Substitutions in a minibinder against a four helix bundle protein

The surface this binder covers is formed mainly by two helices of a four helix bundle protein from Candidatus Kuenenbacteria. Glycines and alanines lie there among larger hydrophobic side chains, with positively charged lysines around them.

Target sequence: MDYQNNTRNPEDLYARIKKFVVEVIRLVEKLPHDTIGYRIGGQLVDSSGSIGANYAEAQSSRSKKEFGAICGIALKESKETLFWLEIIKDSNIVNENLDSLIDECQQLSKILAKIIINCYQNQK

The binder is a 63-residue minibinder with three helices.

Starting sequence: DKELPEMFMDFLQEQMAKNEEFGRLADKVLDGEELSDDEEDEFVDLVFEAFEEFLELEEEEEQ

A model of the two together, with the target as the first chain:
């Protein structure tokens, strides 16, 4: 999966996040249909969806500082998503290679961190 | 009193001033310079940790 450097446009990044969340949902569908799979899947859907929800909320910001702060929340959610993806990988509860999904989650975290710093310097 | 977004940005500035490596990496990002893979990983962690520390401080003040 080859993600292009087209994330400077807020609509392009939002689409990329939504695509990522859809891929997480596809992974969740493959988790065991038992207590462990349902609980991990619930955490993943919640945290990955919150990346998108918070980024969408940030689009309504009145200032770059507000935009950056809400992106901080999205960054936090991306770190939680990464944690659960790595737990799934390390526990071997699915027969899937998760490296590309983990890499995409890490790339989203990097993008969000850079957005936050760029909001620090920009005027309202 | 400052609003929460401004308080976070002030806190972020303080963290970058206290941590020379964080300040250096932030300057590279602001200048559009490319970070190495290790630098990007460290940068993400530093921004995330600053946000987490900020939230903890706000919670302590409420108690």

All structures and binding changes described here are computational predictions, not experimental observations. Each trial alters the reference, meaning the best design so far, and is compared with it.

1. Q: How does Q13E, in the binder's first helix, compare with the starting design?

A: It ranks better and becomes the reference. Both glutamine and glutamate rest against the target's Tyr120, so the contacts do not explain the gain. The substitution adds negative charge with little change in shape, which may suit a lysine-rich surface.

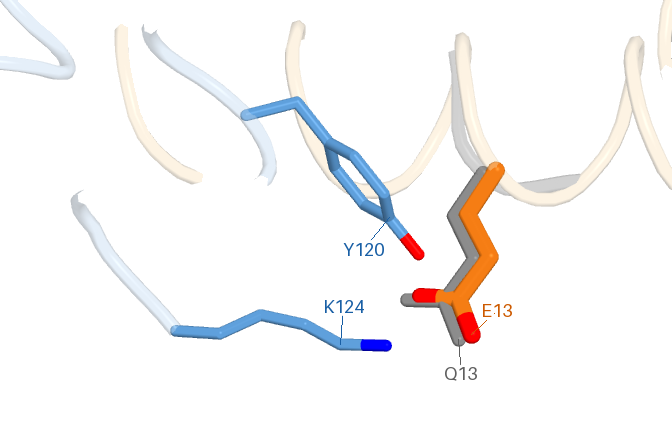
Q13E is shown with the old side chain in gray, the new one in orange, and target residues Tyr120 and Lys124 in blue. Here and below, any dashes link polar atoms that lie close in one sampled model; only those that persist from model to model count as bonds in the text.

2. Q: What follows when E6D shortens an acidic side chain in the first helix?

A: The design scores about level with the reference, which stays. Glu6 touches the target's Lys65, whereas Asp6 forms a salt bridge with it, and the binder's Glu52 gains contact with target Lys76. Salt bridges compete with water, which may be why this one brings no clear benefit.

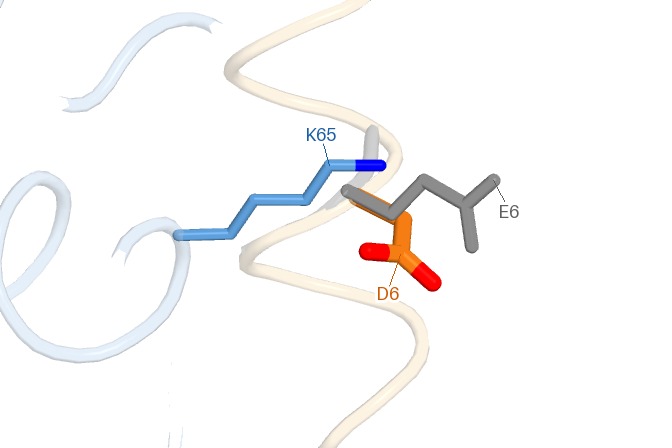
E6D is shown beside target Lys65.

3. Q: How does P5A, early in the first helix, fare?

A: Predicted affinity is essentially unchanged, and Pro5 is retained. Proline meets the target's Lys65, Glu66 and Ala69, while alanine no longer reaches Ala69. Neither that contact nor the rigid proline ring appears essential.

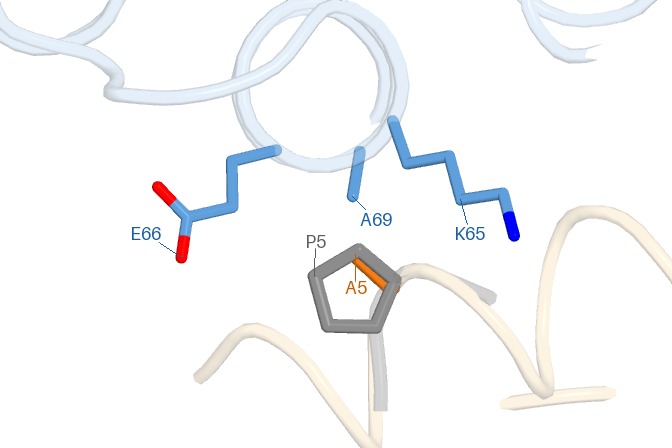
P5A is shown with target Lys65, Glu66 and Ala69.

4. Q: What does V44Y do in the third helix?

A: It underperforms in silico and is dropped. Valine sits against the target's Ser109 and Lys110. Tyrosine keeps both neighbors and also reaches target Lys79, so an added contact need not be an improvement. The large ring probably fits this site less comfortably than compact valine.

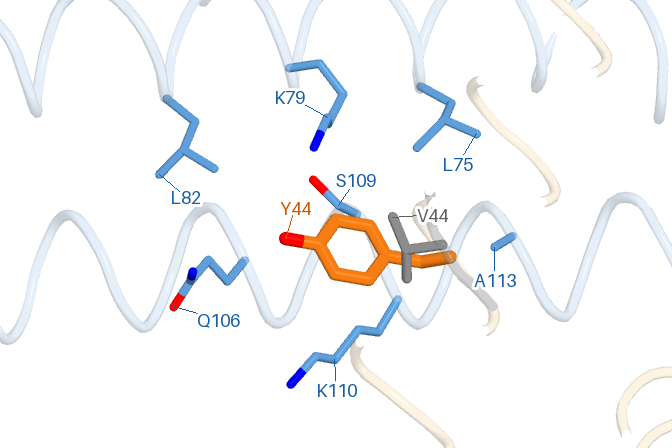
V44Y is shown among target residues including Lys79, Ser109 and Lys110.

5. Q: Where does D41S, which removes a charge from the third helix, rank?

A: It ranks alongside the reference, which is kept. Asp41 forms a salt bridge with the target's Lys110, while serine makes no lasting contact with the target. The bridge seems dispensable, perhaps because the binder's Glu40 pairs with the same lysine.

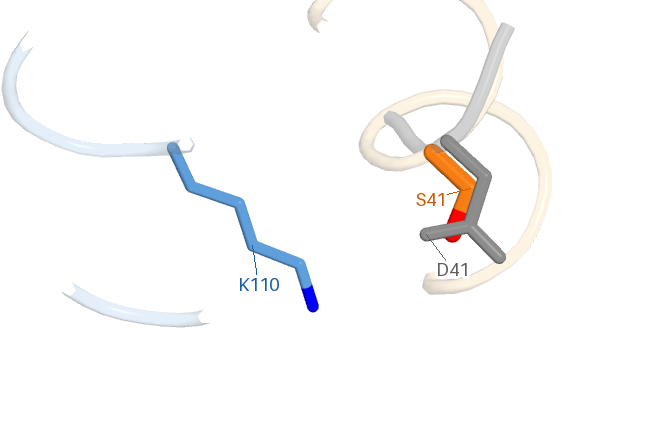
D41S is shown near target Lys110.

6. Q: What is the effect of F22W in the second helix?

A: Predicted affinity falls sharply, so Phe22 stays. Either ring touches the target's Ile117, and the differences lie elsewhere. The binder's Pro5 loses target Lys65 and its Phe48 loses target Leu75, although its Asp10 gains a salt bridge to Lys65. These scattered changes suggest that the bulkier tryptophan disturbs how the binder's helices sit together.

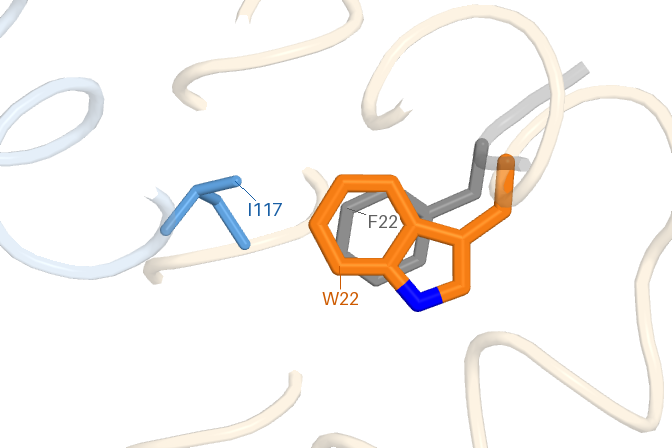
F22W is shown with target Ile117.

7. Q: How does L12M, an exchange of hydrophobic residues in the first helix, perform?

A: It scores far below the reference and is discarded. Leucine only grazes the target's Ile116 and Ile117, and methionine grazes Ile117 alone. The binder's Phe48 also loses contact with target Leu75. Such light contacts hardly explain so large a drop, but branched leucine may support the binder's own fold in a way that flexible methionine cannot.

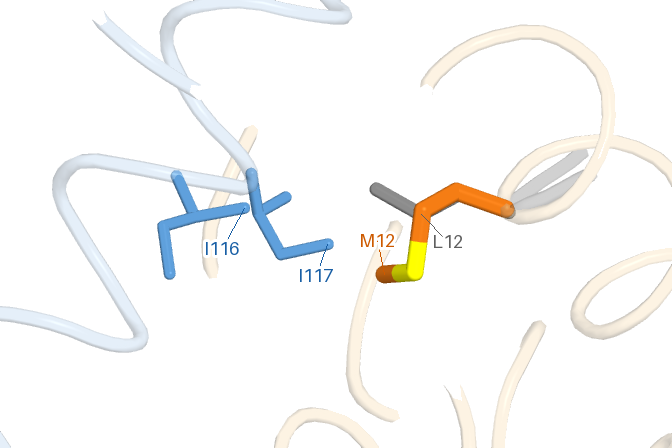
L12M is shown beside target Ile116 and Ile117.

8. Q: What happens with F43T in the third helix?

A: The design ranks worse, and Phe43 remains. Its ring lies across the target's Ala113, Lys114 and Ile117, whereas threonine merely brushes Ala113 and Ile117. The binder's Pro5, Phe8 and Phe22 also lose their respective contacts with target Lys65, Ile116 and Ile117. A new salt bridge from binder Asp10 to target Lys65, and a contact from binder Val44 to target Lys79, apparently cannot replace the lost hydrophobic cover.

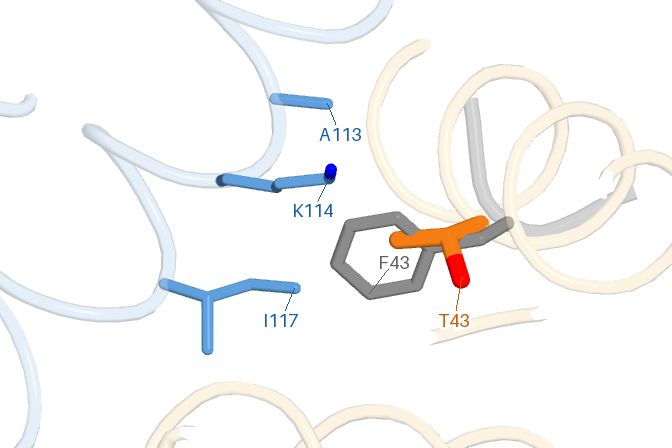
F43T is shown with target Ala113, Lys114 and Ile117.

9. Q: How does the design respond to L30F in the second helix?

A: It underperforms by a wide margin in silico, leaving the reference in place. In this comparison, leucine and phenylalanine both meet the target's Ile117 and Gln121, so the contacts leave the loss unexplained. A rigid aromatic ring may be the wrong shape for the space that leucine fills.

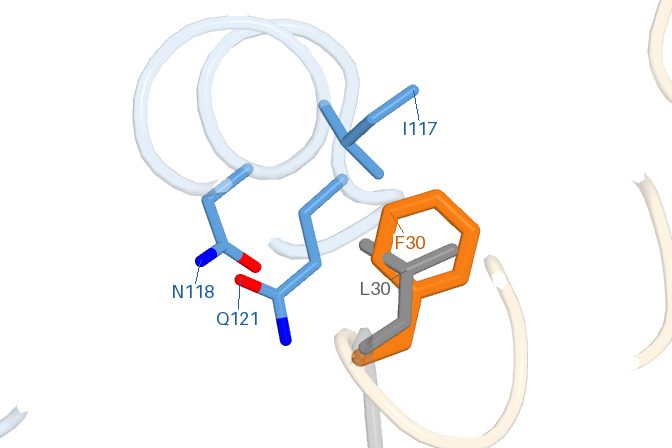
L30F is shown with target Ile117, Asn118 and Gln121.

10. Q: What comes of combining M9F in the first helix with E40D in the third?

A: Predicted affinity rises, and both substitutions enter the reference. Phe9 keeps methionine's contacts with the target's Lys65, Gly68, Cys119 and Tyr120, and adds Ile116. Asp40 still touches target Lys110 and keeps the salt bridge to target Lys114, but gives up the bridge to Lys110. Elsewhere, binder Glu6 loses target Lys65 and binder Phe22 loses target Ile117. A ring filling the room above Gly68, which has no side chain, is a plausible source of the gain, but neither substitution is tested alone, so neither can be credited.

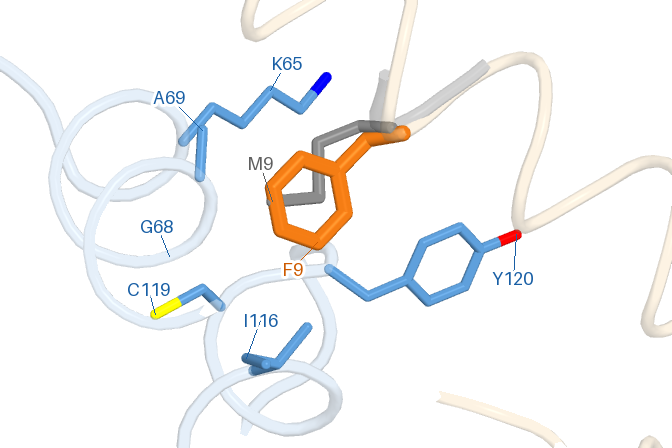
M9F is shown with target Lys65, Gly68, Ala69, Ile116, Cys119 and Tyr120.

11. Q: How does E42I, in the third helix, score?

A: It scores about the same as the reference and is not adopted. Neither glutamate nor isoleucine consistently reaches the target, so the added hydrophobic surface presumably has nothing there to cover.

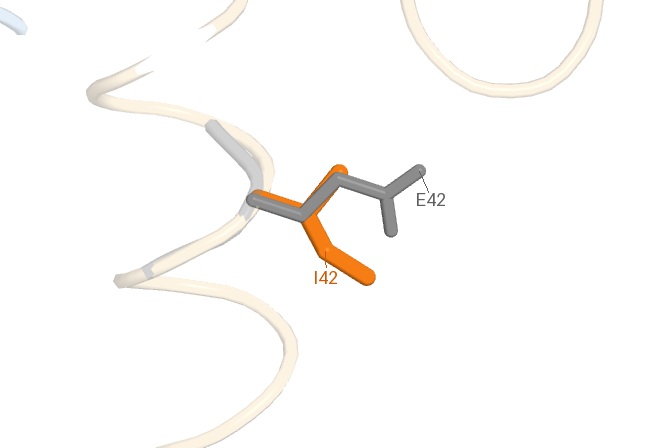
E42I is shown with no target residue close enough to draw.

12. Q: What does L30Y do in the second helix?

A: It ranks worse, and leucine is kept. In the current reference, Leu30 rests on the target's Ile117 and Tyr120, while tyrosine leaves both and touches target Gln121. Together with L30F, this suggests that the site suits an aliphatic side chain better than an aromatic one.

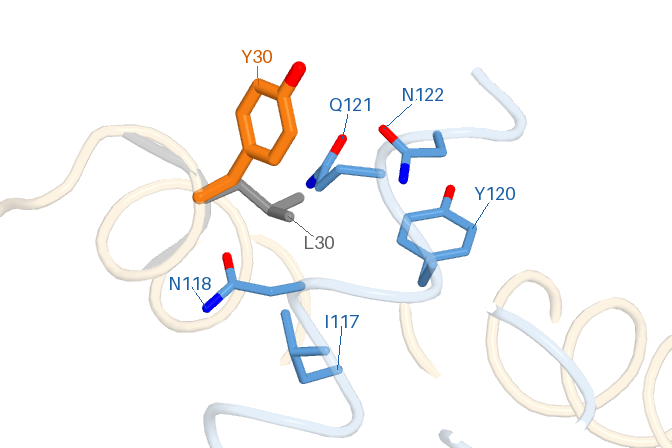
L30Y is shown among target residues including Ile117, Tyr120 and Gln121.

13. Q: What is the result of F48V in the third helix?

A: Predicted affinity holds roughly steady, and the reference stands. Phenylalanine contacts the target's Leu75, Lys76 and Lys79. Valine lets go of Lys76 but keeps the others, and the binder's Val44 picks up Lys79. A smaller hydrophobic residue seems sufficient here.

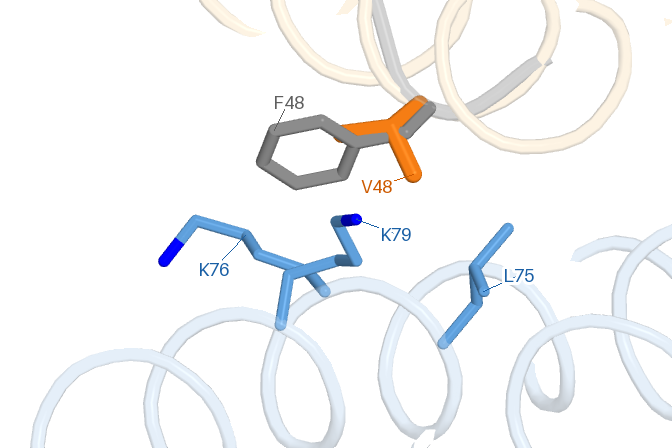
F48V is shown with target Leu75, Lys76 and Lys79.

14. Q: How does E60A, near the end of the third helix, compare?

A: The ranking hardly moves, and Glu60 stays. Neither side chain keeps any regular contact with the target, which is consistent with a position that contributes little to the interface.

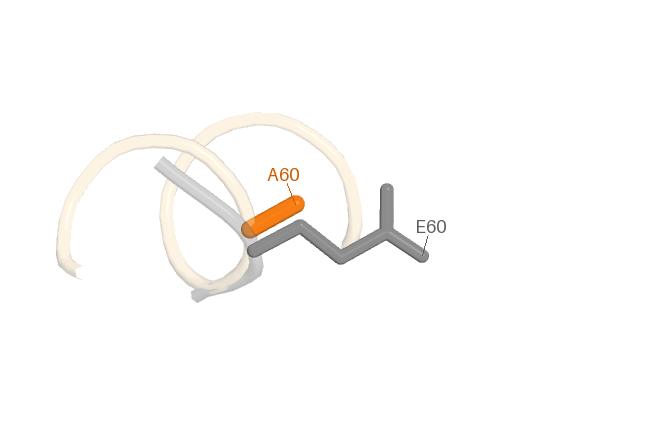
E60A is shown without target residues, as none is near enough to draw.

15. Q: What follows from F51S in the third helix?

A: The design scores far below the reference and is set aside. Phe51 covers the target's Gly72, Ile73 and Lys76, and small, polar serine holds on to none of them. The binder's Leu12 also loses target Ile117. Removing all nonpolar cover from this position is a likely cause.

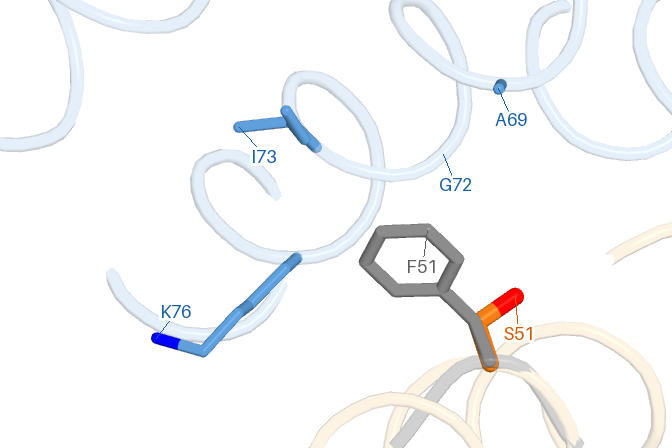
F51S is shown with target Ala69, Gly72, Ile73 and Lys76.

16. Q: How does F51V fare at the same position?

A: It performs on a par with the reference in silico, so Phe51 remains. Valine keeps only the contact with the target's Gly72, and binder Phe48 loses target Leu75. Set against serine, this suggests that a nonpolar group over Gly72 matters more than the full reach of the ring.

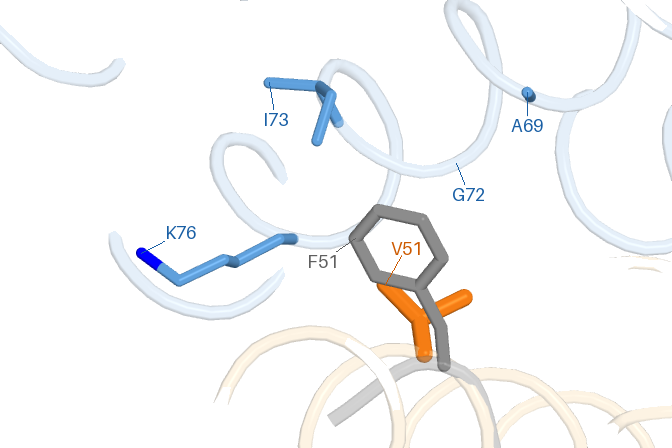
F51V is shown with target Ala69, Gly72, Ile73 and Lys76.

17. Q: What happens when F51V is paired with L55E, one turn further along the third helix?

A: The pair ranks about equal to the reference and is not carried forward. Val51 again touches only the target's Gly72, and binder Phe48 again loses target Leu75. Glu55 keeps leucine's contact with target Lys76 and adds a salt bridge to it. Since F51V alone fares similarly, the bridge appears to bring little net gain.

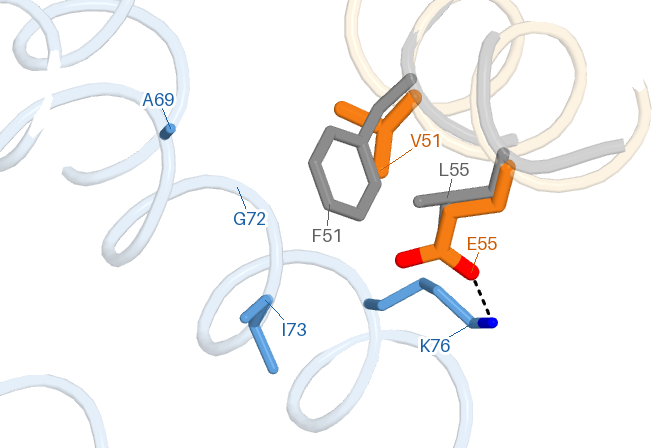
F51V and L55E are shown with target Ala69, Gly72, Ile73 and Lys76.

The best design overall is the one from trial 10, which carries M9F, Q13E and E40D. It ranks far better than the starting design. Its interface is predicted with confidence and includes a hydrogen bond from the binder's Glu13 to the target's Tyr120.

Final sequence: DKELPEMFFDFLEEQMAKNEEFGRLADKVLDGEELSDDEDDEFVDLVFEAFEEFLELEEEEEQ

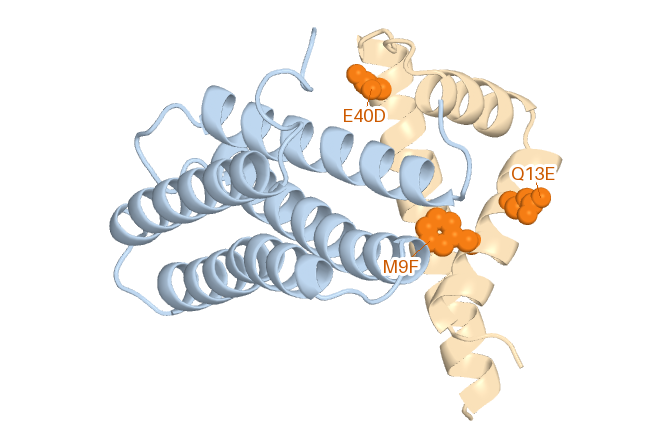
The final complex is shown with the target in pale blue, the binder in pale orange, and the side chains changed by M9F, Q13E and E40D as orange spheres.

For this target, the predictions favor well-fitted hydrophobic cover over Ala113, Ile116, Ile117 and Tyr120, extending to Gly68 and Gly72. On the binder, that means a large ring at position 43, leucine at 30, a compact residue at 44 and a nonpolar one at 51. Valine serves about as well as phenylalanine at either 48 or 51. The binder's Leu12 and Phe22 are best kept despite their limited contact with the target. Its Phe8, Val29 and Val47 also line the interface, though no trial tests them.

Around this center, the predictions favor binder Glu13 beside target Tyr120, and binder Phe9 together with Asp40. Acidic side chains complement the target's lysines, but adding or removing a salt bridge at binder position 6, 41 or 55 makes little difference. The substitutions to avoid in the binder are aromatic rings at 30, tyrosine at 44, tryptophan at 22, methionine at 12, and small polar residues at 43 or 51.